# Editing a minibinder against calcium-independent phospholipase A2-gamma

Our target was calcium-independent phospholipase A2-gamma from the Fusarium fujikuroi species complex.

Target sequence: MEKLILLDELGKCYNYAGEYEKAIASLDMGIDAAESKIAKDGPLLIGIKNNLAYAYEQKGEHKKSITLLEETLPIQQRKILGKTHFDTLKIQVYLIEQYCKIKEFTKAIALLEELVPIQRKVLGQIHKKTTSSENYLAELYLENRNVYTALKLYEHIISMR

Starting binder: MYSEKEIDEFLNYMLIVLFMASDDYKDFDEEEQEELKEEIKEYLEQGYTLEEIKEILLEKYEQ

Predicted starting complex, target first:
């Protein structure tokens, strides 16, 4: 247990220092040591996998990063912190950004469609950041060739002004 | 007269609000979260409502 926590902390420090190869090595050792000893859906192992996903993304290994986040996000939402917890929403935004980088616009849209209603509720419909996110969603609809949906969203944004 | 649990729930809510309001999706590390929690407690001691604290913090961090 203590060694696993140290390997995770070391991996986080390497990520902070920009030593992504070393972060991956430390975090992989942590995963290997953990898989027979702790819960697969527990907060320590999920945290290690999220840190590993960050290191992969920084090295440009987008698909490896996304694969890890697609595994960890539902567990974090369901079992650990919940859908509306700040740390869960951070992962969701990070994953939206990754999907956009690999042009998986359908998946990015699905996550942003969950995020925008939260923004409307906490900031209000006319808040500049809510409107910016709605514009971004409309742009993703256009990239995904959902022109009519994009048009309706733009008309909504204008009507609220 | 808020419990520690109620303060933690409001802290999580405020972290979401500030994250969603920022242009760069402001990420608060653990130390920054504790500082924000203490700031919220300070406003509560001064008699501010949760809604008033929300508005104050939004103005402060949207700058």
């Amino acid at each position: 247990m203590e060694k696993l926590i140290l390997l995770d902390e070391l991996g986080k420090c390497y990520n902070y220092a920009g030593e992504y190869e070393k972060a991956i090595a430390s975090l992989d050792m942590g995963i290997d040591a953990a898989e027979s000893k702790i819960a697969k859906d527990g907060p320590l192992l999920i945290g290690i996998k999220n840190n590993l996903a960050y290191a992969y993304e920084q090295k440009g290994e987008h698909k490896k990063s996304i694969t890890l986040l697609e595994e960890t996000l539902p567990i974090q939402q369901r079992k650990i912190l919940g859908k509306t917890h700040f740390d869960t929403l951070k992962i969701q935004v990070y994953l939206i950004e990754q999907y956009c980088k690999i042009k998986e616009f359908t998946k990015a849209i699905a996550l942003l469609e969950e995020l925008v209603p939260i923004q409307r509720k906490v900031l209000g419909q006319i808040h500049k950041k809510t409107t910016s996110s709605e514009n971004y969603l409309a742009e993703l609809y256009l990239e995904n060739r959902n022109v009519y949906t994009a048009l309706k969203l733009y008309e909504h944004i204008i009507s609220m002004r | 007269m808020y419990s520690e649990k109620e303060i933690d729930e409001f802290l999580n809510y405020m972290l979401i609000v500030l994250f969603m309001a920022s242009d760069d999706y402001k990420d608060f590390d653990e130390e920054e979260q504790e500082e924000l929690k203490e700031e919220i407690k300070e406003y509560l001691e001064q008699g501010y409502t949760l809604e008033e604290i929300k508005e104050i913090l939004l103005e402060k961090y949207e700058q």

Every structure and binding effect here was computed, and would take experiments to confirm.

## Met20→Gln and Tyr25→Asp

In the binder variant carrying Met20→Gln and Tyr25→Asp, the predicted interaction with the target was weakened. Met20, in the binder's first helix, had rested against the target's Leu89, Leu115, Gln119 and Val122, while Tyr25, in the following loop, lay on its Val93 and Lys129. The variant had no reliable pose, perhaps because polar side chains suited these largely oily surfaces poorly.

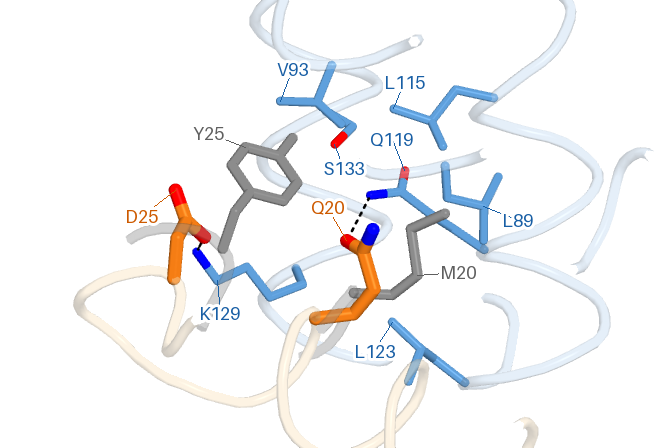
Met20→Gln and Tyr25→Asp near target Leu89, Val93, Gln119 and Lys129, with old side chains gray, new ones orange and target residues blue. The close-ups each come from a single predicted structure, whose polar contacts are dashed; the text goes by what most predictions agree on, which may be fewer bonds.

## Met20→Asn and Tyr25→Trp

Edited by Met20→Asn and Tyr25→Trp, the binder was predicted to bind less strongly. Again, no pose could be trusted. Keeping an aromatic ring at 25 was not enough with a polar residue at 20, though either edit could have been responsible. We kept the starting design.

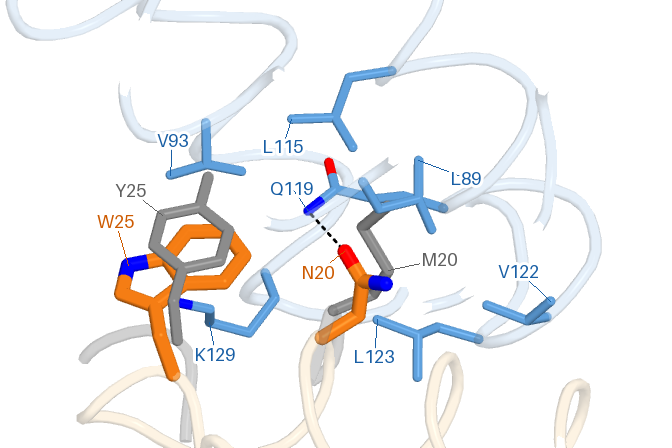
Met20→Asn and Tyr25→Trp beside target Leu89, Val93, Val122 and Lys129.

## Asp29→Trp and Gln33→Arg

With Asp29→Trp and Gln33→Arg, predicted binding was improved. In the binder's loop, Asp29 had made no lasting contact, whereas tryptophan reached the target's Asn15, Tyr16 and Tyr54. In the second helix, Gln33 had only grazed target Phe86. Arginine leaned on that ring and formed a salt bridge with target Asp87, despite sitting near the positive Lys90.

The binder's Glu30 also paired with target Lys12, and its Asp27 hydrogen-bonded to target Tyr94, although Met20 and Tyr25 shed some packing. The broader footprint plausibly explained the gain, and this pair became the running best.

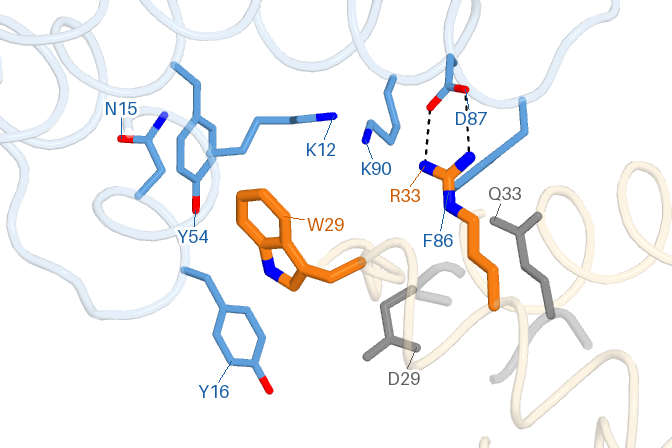
Asp29→Trp and Gln33→Arg with target Asn15, Tyr16, Tyr54, Phe86, Asp87 and Lys90.

## Phe19→Asp

The Phe19→Asp change seemed to hurt predicted binding badly. From the first helix, the binder's ring had covered target Phe86, Lys90 and Val93. Aspartate left no dependable pose, probably because it offered little nonpolar surface and put a charge where shedding water would be costly.

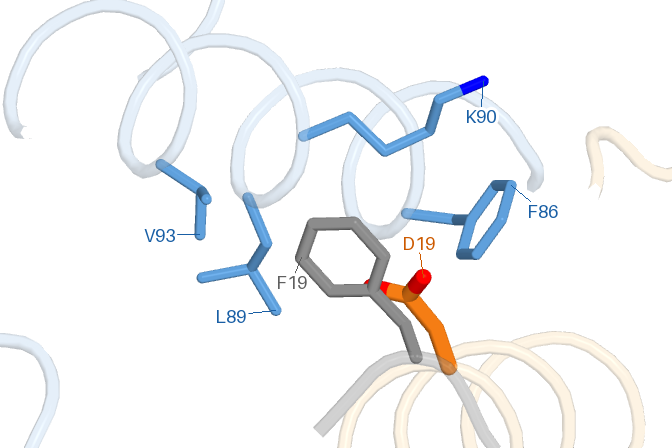
Phe19→Asp facing target Phe86, Leu89, Lys90 and Val93.

## Met20→Leu and Tyr25→Ile

In the Met20→Leu and Tyr25→Ile variant, the modelled interaction was strengthened. Leucine kept methionine's packing on target Gln119 and Leu123 and picked up Leu89, while giving up Leu115, Val122 and a backbone hydrogen bond to Gln119. Isoleucine lay against target Tyr94 and Glu97, where tyrosine had touched Val93. Nearby, the binder's Asp27 exchanged its salt bridge with target Lys90 for a backbone hydrogen bond and also engaged target Tyr54.

Branched hydrophobic side chains may have fitted more snugly, but we could not divide the credit. Both edits joined the running best.

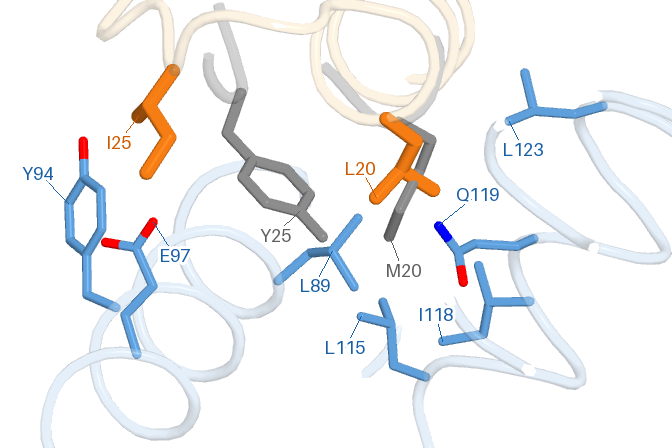
Met20→Leu and Tyr25→Ile among target Leu89, Tyr94, Glu97, Gln119 and Leu123.

## Asp27→Gln

Given Asp27→Gln, the binder was expected to bind far less strongly. This loop aspartate had hydrogen-bonded to the target's Tyr54 and Tyr94, with its backbone bonded to Lys90. Glutamine can make hydrogen bonds too, but it is longer and neutral, and no convincing pose emerged. The site may have needed a short, negatively charged group.

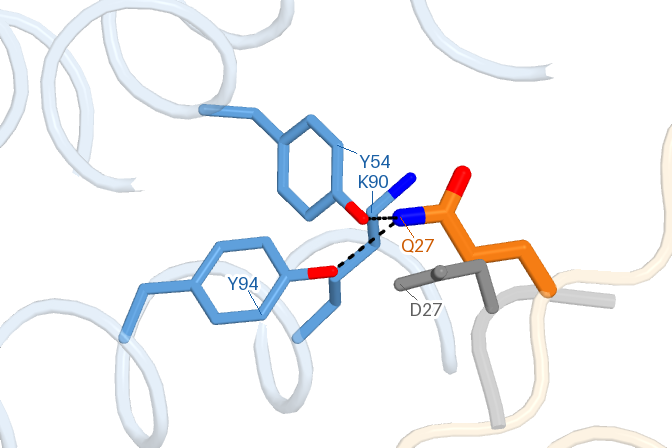
Asp27→Gln near target Tyr54, Lys90 and Tyr94.

## Phe19→Met

With Phe19→Met, predicted binding was essentially untouched. Methionine covered target Phe86, Lys90 and Val93, as the ring had, and added Leu89, which the binder's Leu20 gave up. That suggested hydrophobic bulk mattered here more than aromaticity. Without a clear gain, the running best kept phenylalanine.

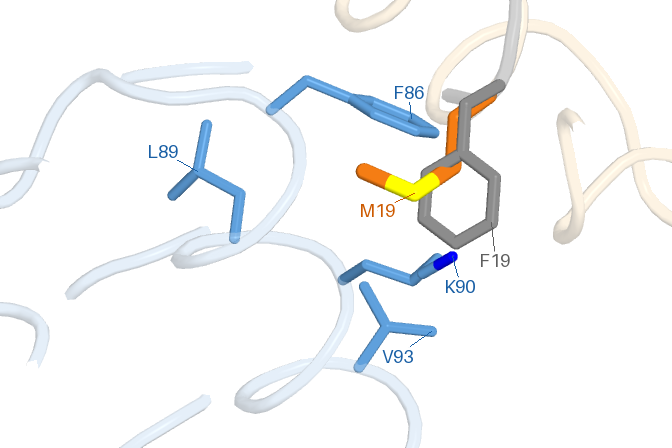
Phe19→Met against target Phe86, Leu89, Lys90 and Val93.

## Val17→Ala

The Val17→Ala change seemed to help in the predictions. Valine, in the first helix, had pressed on target Val122, while alanine merely brushed Val122 and Leu123. The binder's loop contacts shifted too: the Lys26 backbone bonded to target Tyr94, Ile25 left that tyrosine, and Asp27 lost its bond to target Tyr54 and settled against Lys90, near the like-charged Asp87.

The contacts did not clearly explain the gain. Alanine favors helices, and its small size may have let this one seat better. The edit entered the running best.

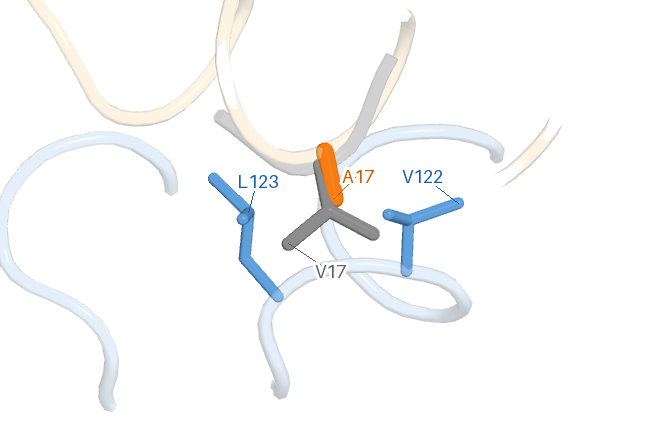
Val17→Ala beside target Val122 and Leu123.

## Asn12→Tyr and Trp29→Leu

In the Asn12→Tyr and Trp29→Leu variant, the computed interaction was greatly weakened. Asn12, in the binder's first helix, had hydrogen-bonded to the backbone of target Thr84 and Phe86 and rested on His85, while Trp29 lay on target Tyr16. The variant lacked a credible pose. Tyrosine probably could not reproduce the small amide's bonds, and leucine offered less surface than tryptophan, so either might have contributed.

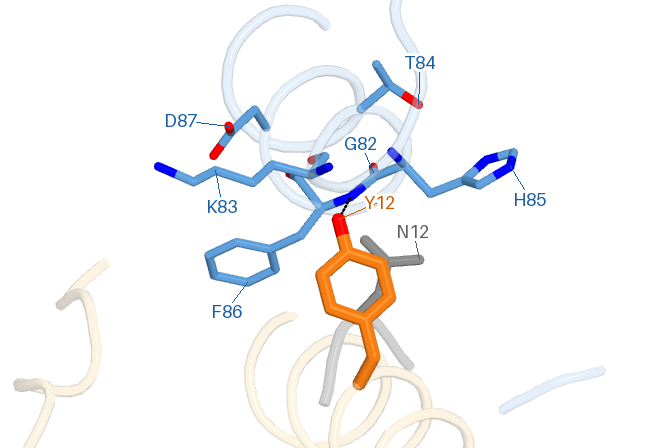
Asn12→Tyr by target Thr84, His85 and Phe86.

## Asp27→Gln and Phe28→Met

Edited by Asp27→Gln and Phe28→Met, the binder was predicted to bind much less strongly. In the running best, Asp27 formed a salt bridge with target Lys90, and its loop neighbor Phe28 leaned on target Phe86. No reliable pose survived. Glutamine alone had already been very damaging in an earlier design, so this said little about methionine at 28.

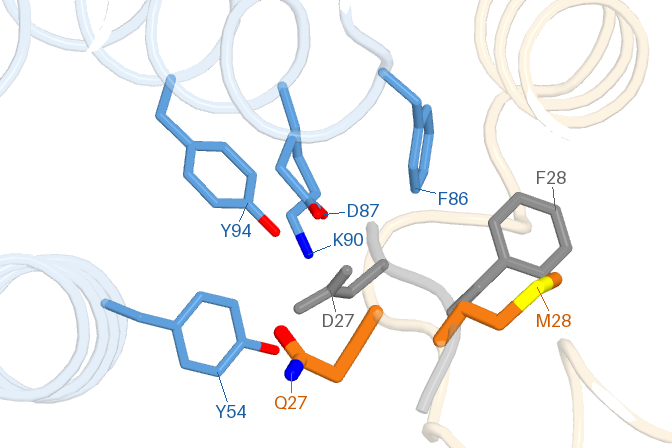
Asp27→Gln and Phe28→Met near target Phe86, Asp87, Lys90 and Tyr94.

## Leu15→Phe and Ile16→Ala

With Leu15→Phe and Ile16→Ala, predicted binding was severely compromised. Both first-helix residues had touched target Phe86, and Ile16 also reached Leu89 and Val122. The variant could not be placed with confidence. Alanine may have left a hollow in the hydrophobic contact, or phenylalanine may have crowded it.

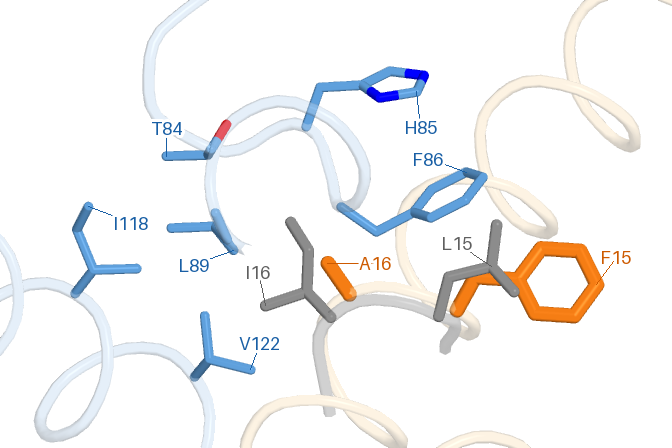
Leu15→Phe and Ile16→Ala around target Phe86, Leu89 and Val122.

## Asn12→Leu

The Asn12→Leu change seemed to hurt the modelled binding greatly, and it left the pose uncertain. Leucine is about the size of asparagine, but its side chain cannot hydrogen-bond to the backbone of target Thr84 and Phe86. We could infer that those bonds mattered more than simply filling the space beside target His85.

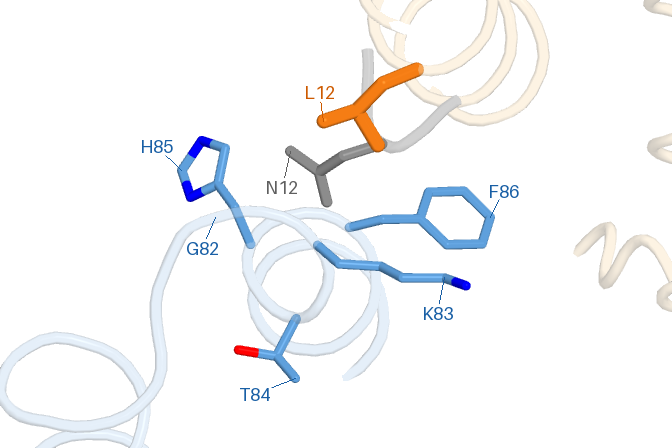
Asn12→Leu next to target Thr84, His85 and Phe86.

## Ala21→Gln

In the Ala21→Gln variant, the predicted interaction was sharply weakened. Yet both residues, at the end of the binder's first helix, only skimmed target Leu123, His127 and Lys129. The backbone bond from binder Lys26 to target Tyr94 disappeared, but the contacts hardly accounted for so large a drop.

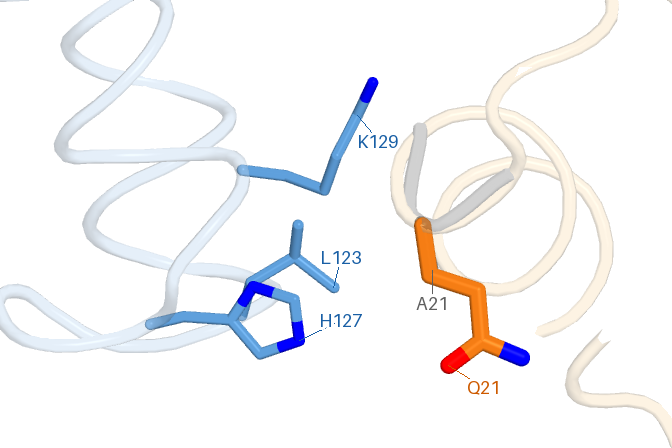
Ala21→Gln near target Leu123, His127 and Lys129.

## Phe19→Asn

Given Phe19→Asn, the binder was expected to bind far less strongly. No trustworthy pose replaced the one with the ring on target Phe86, Lys90 and Val93. Since neutral asparagine fared as poorly as aspartate had, while methionine was tolerated, the likely problem was lost hydrophobic bulk more than charge.

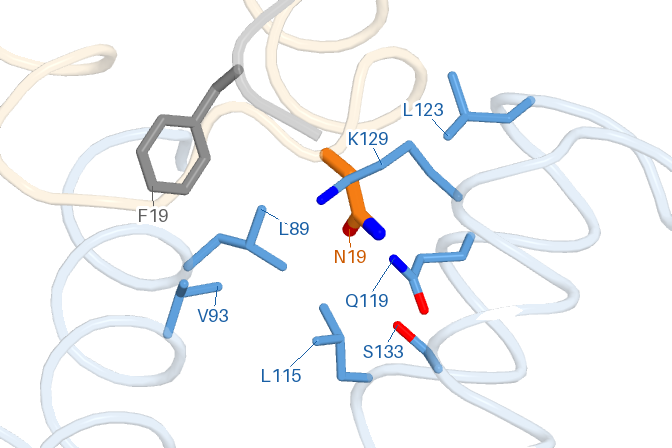
Phe19→Asn, with the variant laid onto the earlier design's pose, and target Leu89, Val93, Leu115 and Gln119.

## Phe19→Tyr and Lys26→Arg

With Phe19→Tyr and Lys26→Arg, predicted binding was compromised. Tyrosine kept the ring's contacts with target Phe86, Lys90 and Val93. In the loop, arginine hydrogen-bonded to target Tyr54, but the backbone bond Lys26 had made to Tyr94 was gone. The cost could have come from that exchange or from adding a hydroxyl to a nonpolar contact.

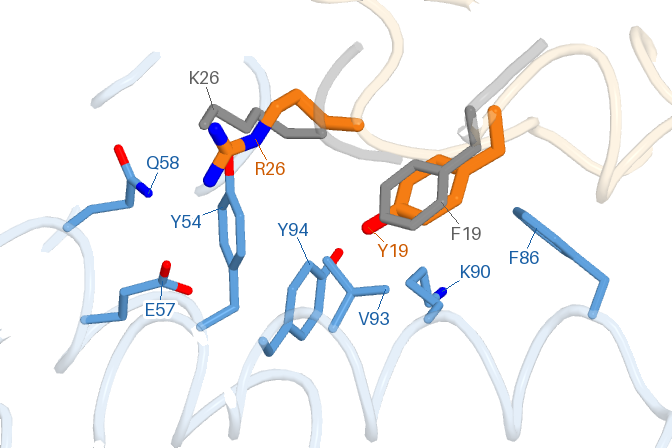
Phe19→Tyr and Lys26→Arg with target Tyr54, Phe86, Lys90, Val93 and Tyr94.

## Asn12→Asp and Phe28→Ile

The Asn12→Asp and Phe28→Ile changes seemed to hurt predicted binding severely. Isoleucine still touched target Phe86, but aspartate held no stable contact, losing asparagine's bonds to the Thr84 and Phe86 backbone. Aspartate has almost the same shape but cannot donate a hydrogen bond, which could explain this, although the edit at 28 and shifts elsewhere may have contributed.

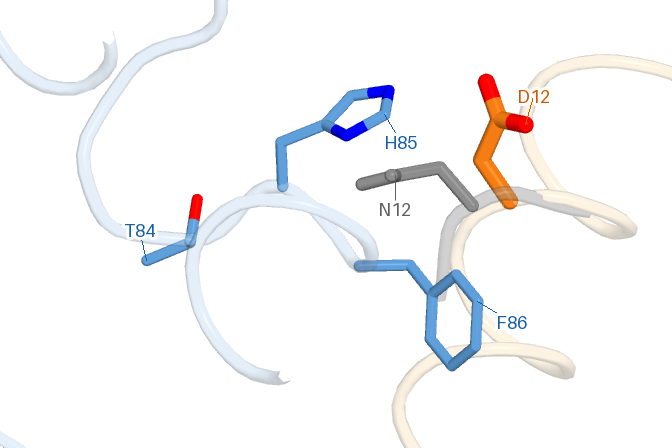
Asn12→Asp by target Thr84, His85 and Phe86.

## Leu20→Met and Lys26→Arg

In the Leu20→Met and Lys26→Arg variant, the computed interaction was much weakened. Methionine kept target Gln119 but traded Leu89 and Leu123 for Leu115 and Ile118. Arginine found no steady partner, and the backbone bond to target Tyr94 was lost. Both designs with Arg26 had now fared worse, but neither tested it alone.

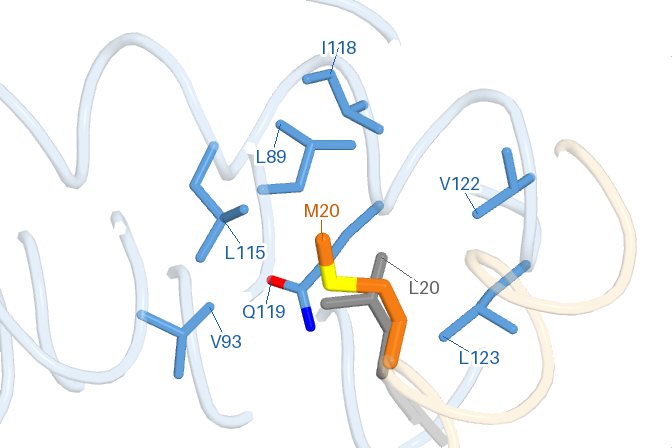
Leu20→Met among target Leu89, Leu115, Ile118, Gln119 and Leu123.

## Ile16→Val and Ser22→Ala

Edited by Ile16→Val and Ser22→Ala, the binder was predicted to bind far less strongly. Valine, a carbon shorter, kept target Phe86 and Leu89 but no longer reached Val122. In the loop, Ala22 made a backbone bond to target Lys129, which serine had only grazed, while binder Asp23 lost its salt bridge to that lysine and Lys26 its bond to target Tyr94. Either the shorter reach or the disturbed loop could have been responsible.

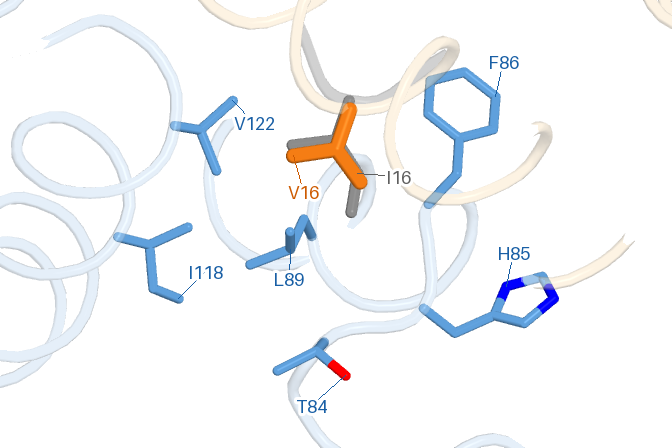
Ile16→Val facing target Phe86, Leu89 and Val122.

## What this target wants from a binder

The best design overall carried Val17→Ala, Met20→Leu, Tyr25→Ile, Asp29→Trp and Gln33→Arg. Its modelled interface was confident, and it was predicted to bind far better than the starting design.

Final binder: MYSEKEIDEFLNYMLIALFLASDDIKDFWEEEREELKEEIKEYLEQGYTLEEIKEILLEKYEQ

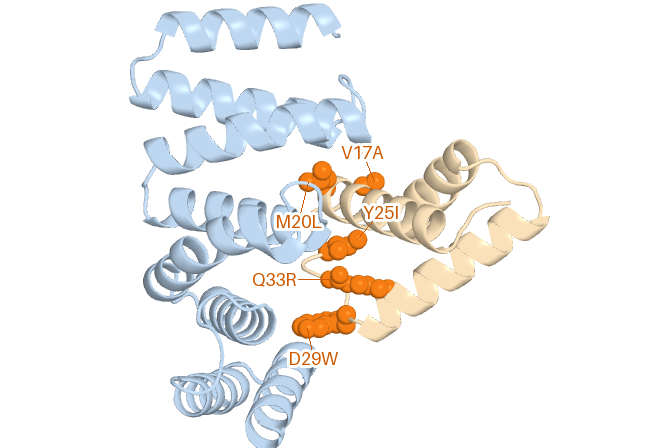
The final complex, with the target pale blue, the binder pale orange and side chains that differ from the start as orange spheres.

The predictions favored a hydrophobic face on the binder's first helix, with Leu15, Ile16, Phe19 and Leu20 covering the target's Phe86, Leu89, Val93, Val122 and Leu123. Position 19 took phenylalanine or methionine, while alanine was preferred to valine at 17 and to glutamine at 21.

Around that face, they favored precise polar partners: the amide of binder Asn12 for the target backbone at Thr84 and Phe86, and the short acid of Asp27 for target Lys90. Trp29 on target Tyr16 and Arg33 on target Phe86 and Asp87 helped as a pair, as did Leu20 with Ile25, though Ile25 held no steady contact in the end.

The predictions argued against small polar residues at binder position 19, replacing Asn12, and glutamine at 27. On the less certain evidence of paired edits, they also discouraged polar residues at 20, shortening Ile16, and arginine at 26.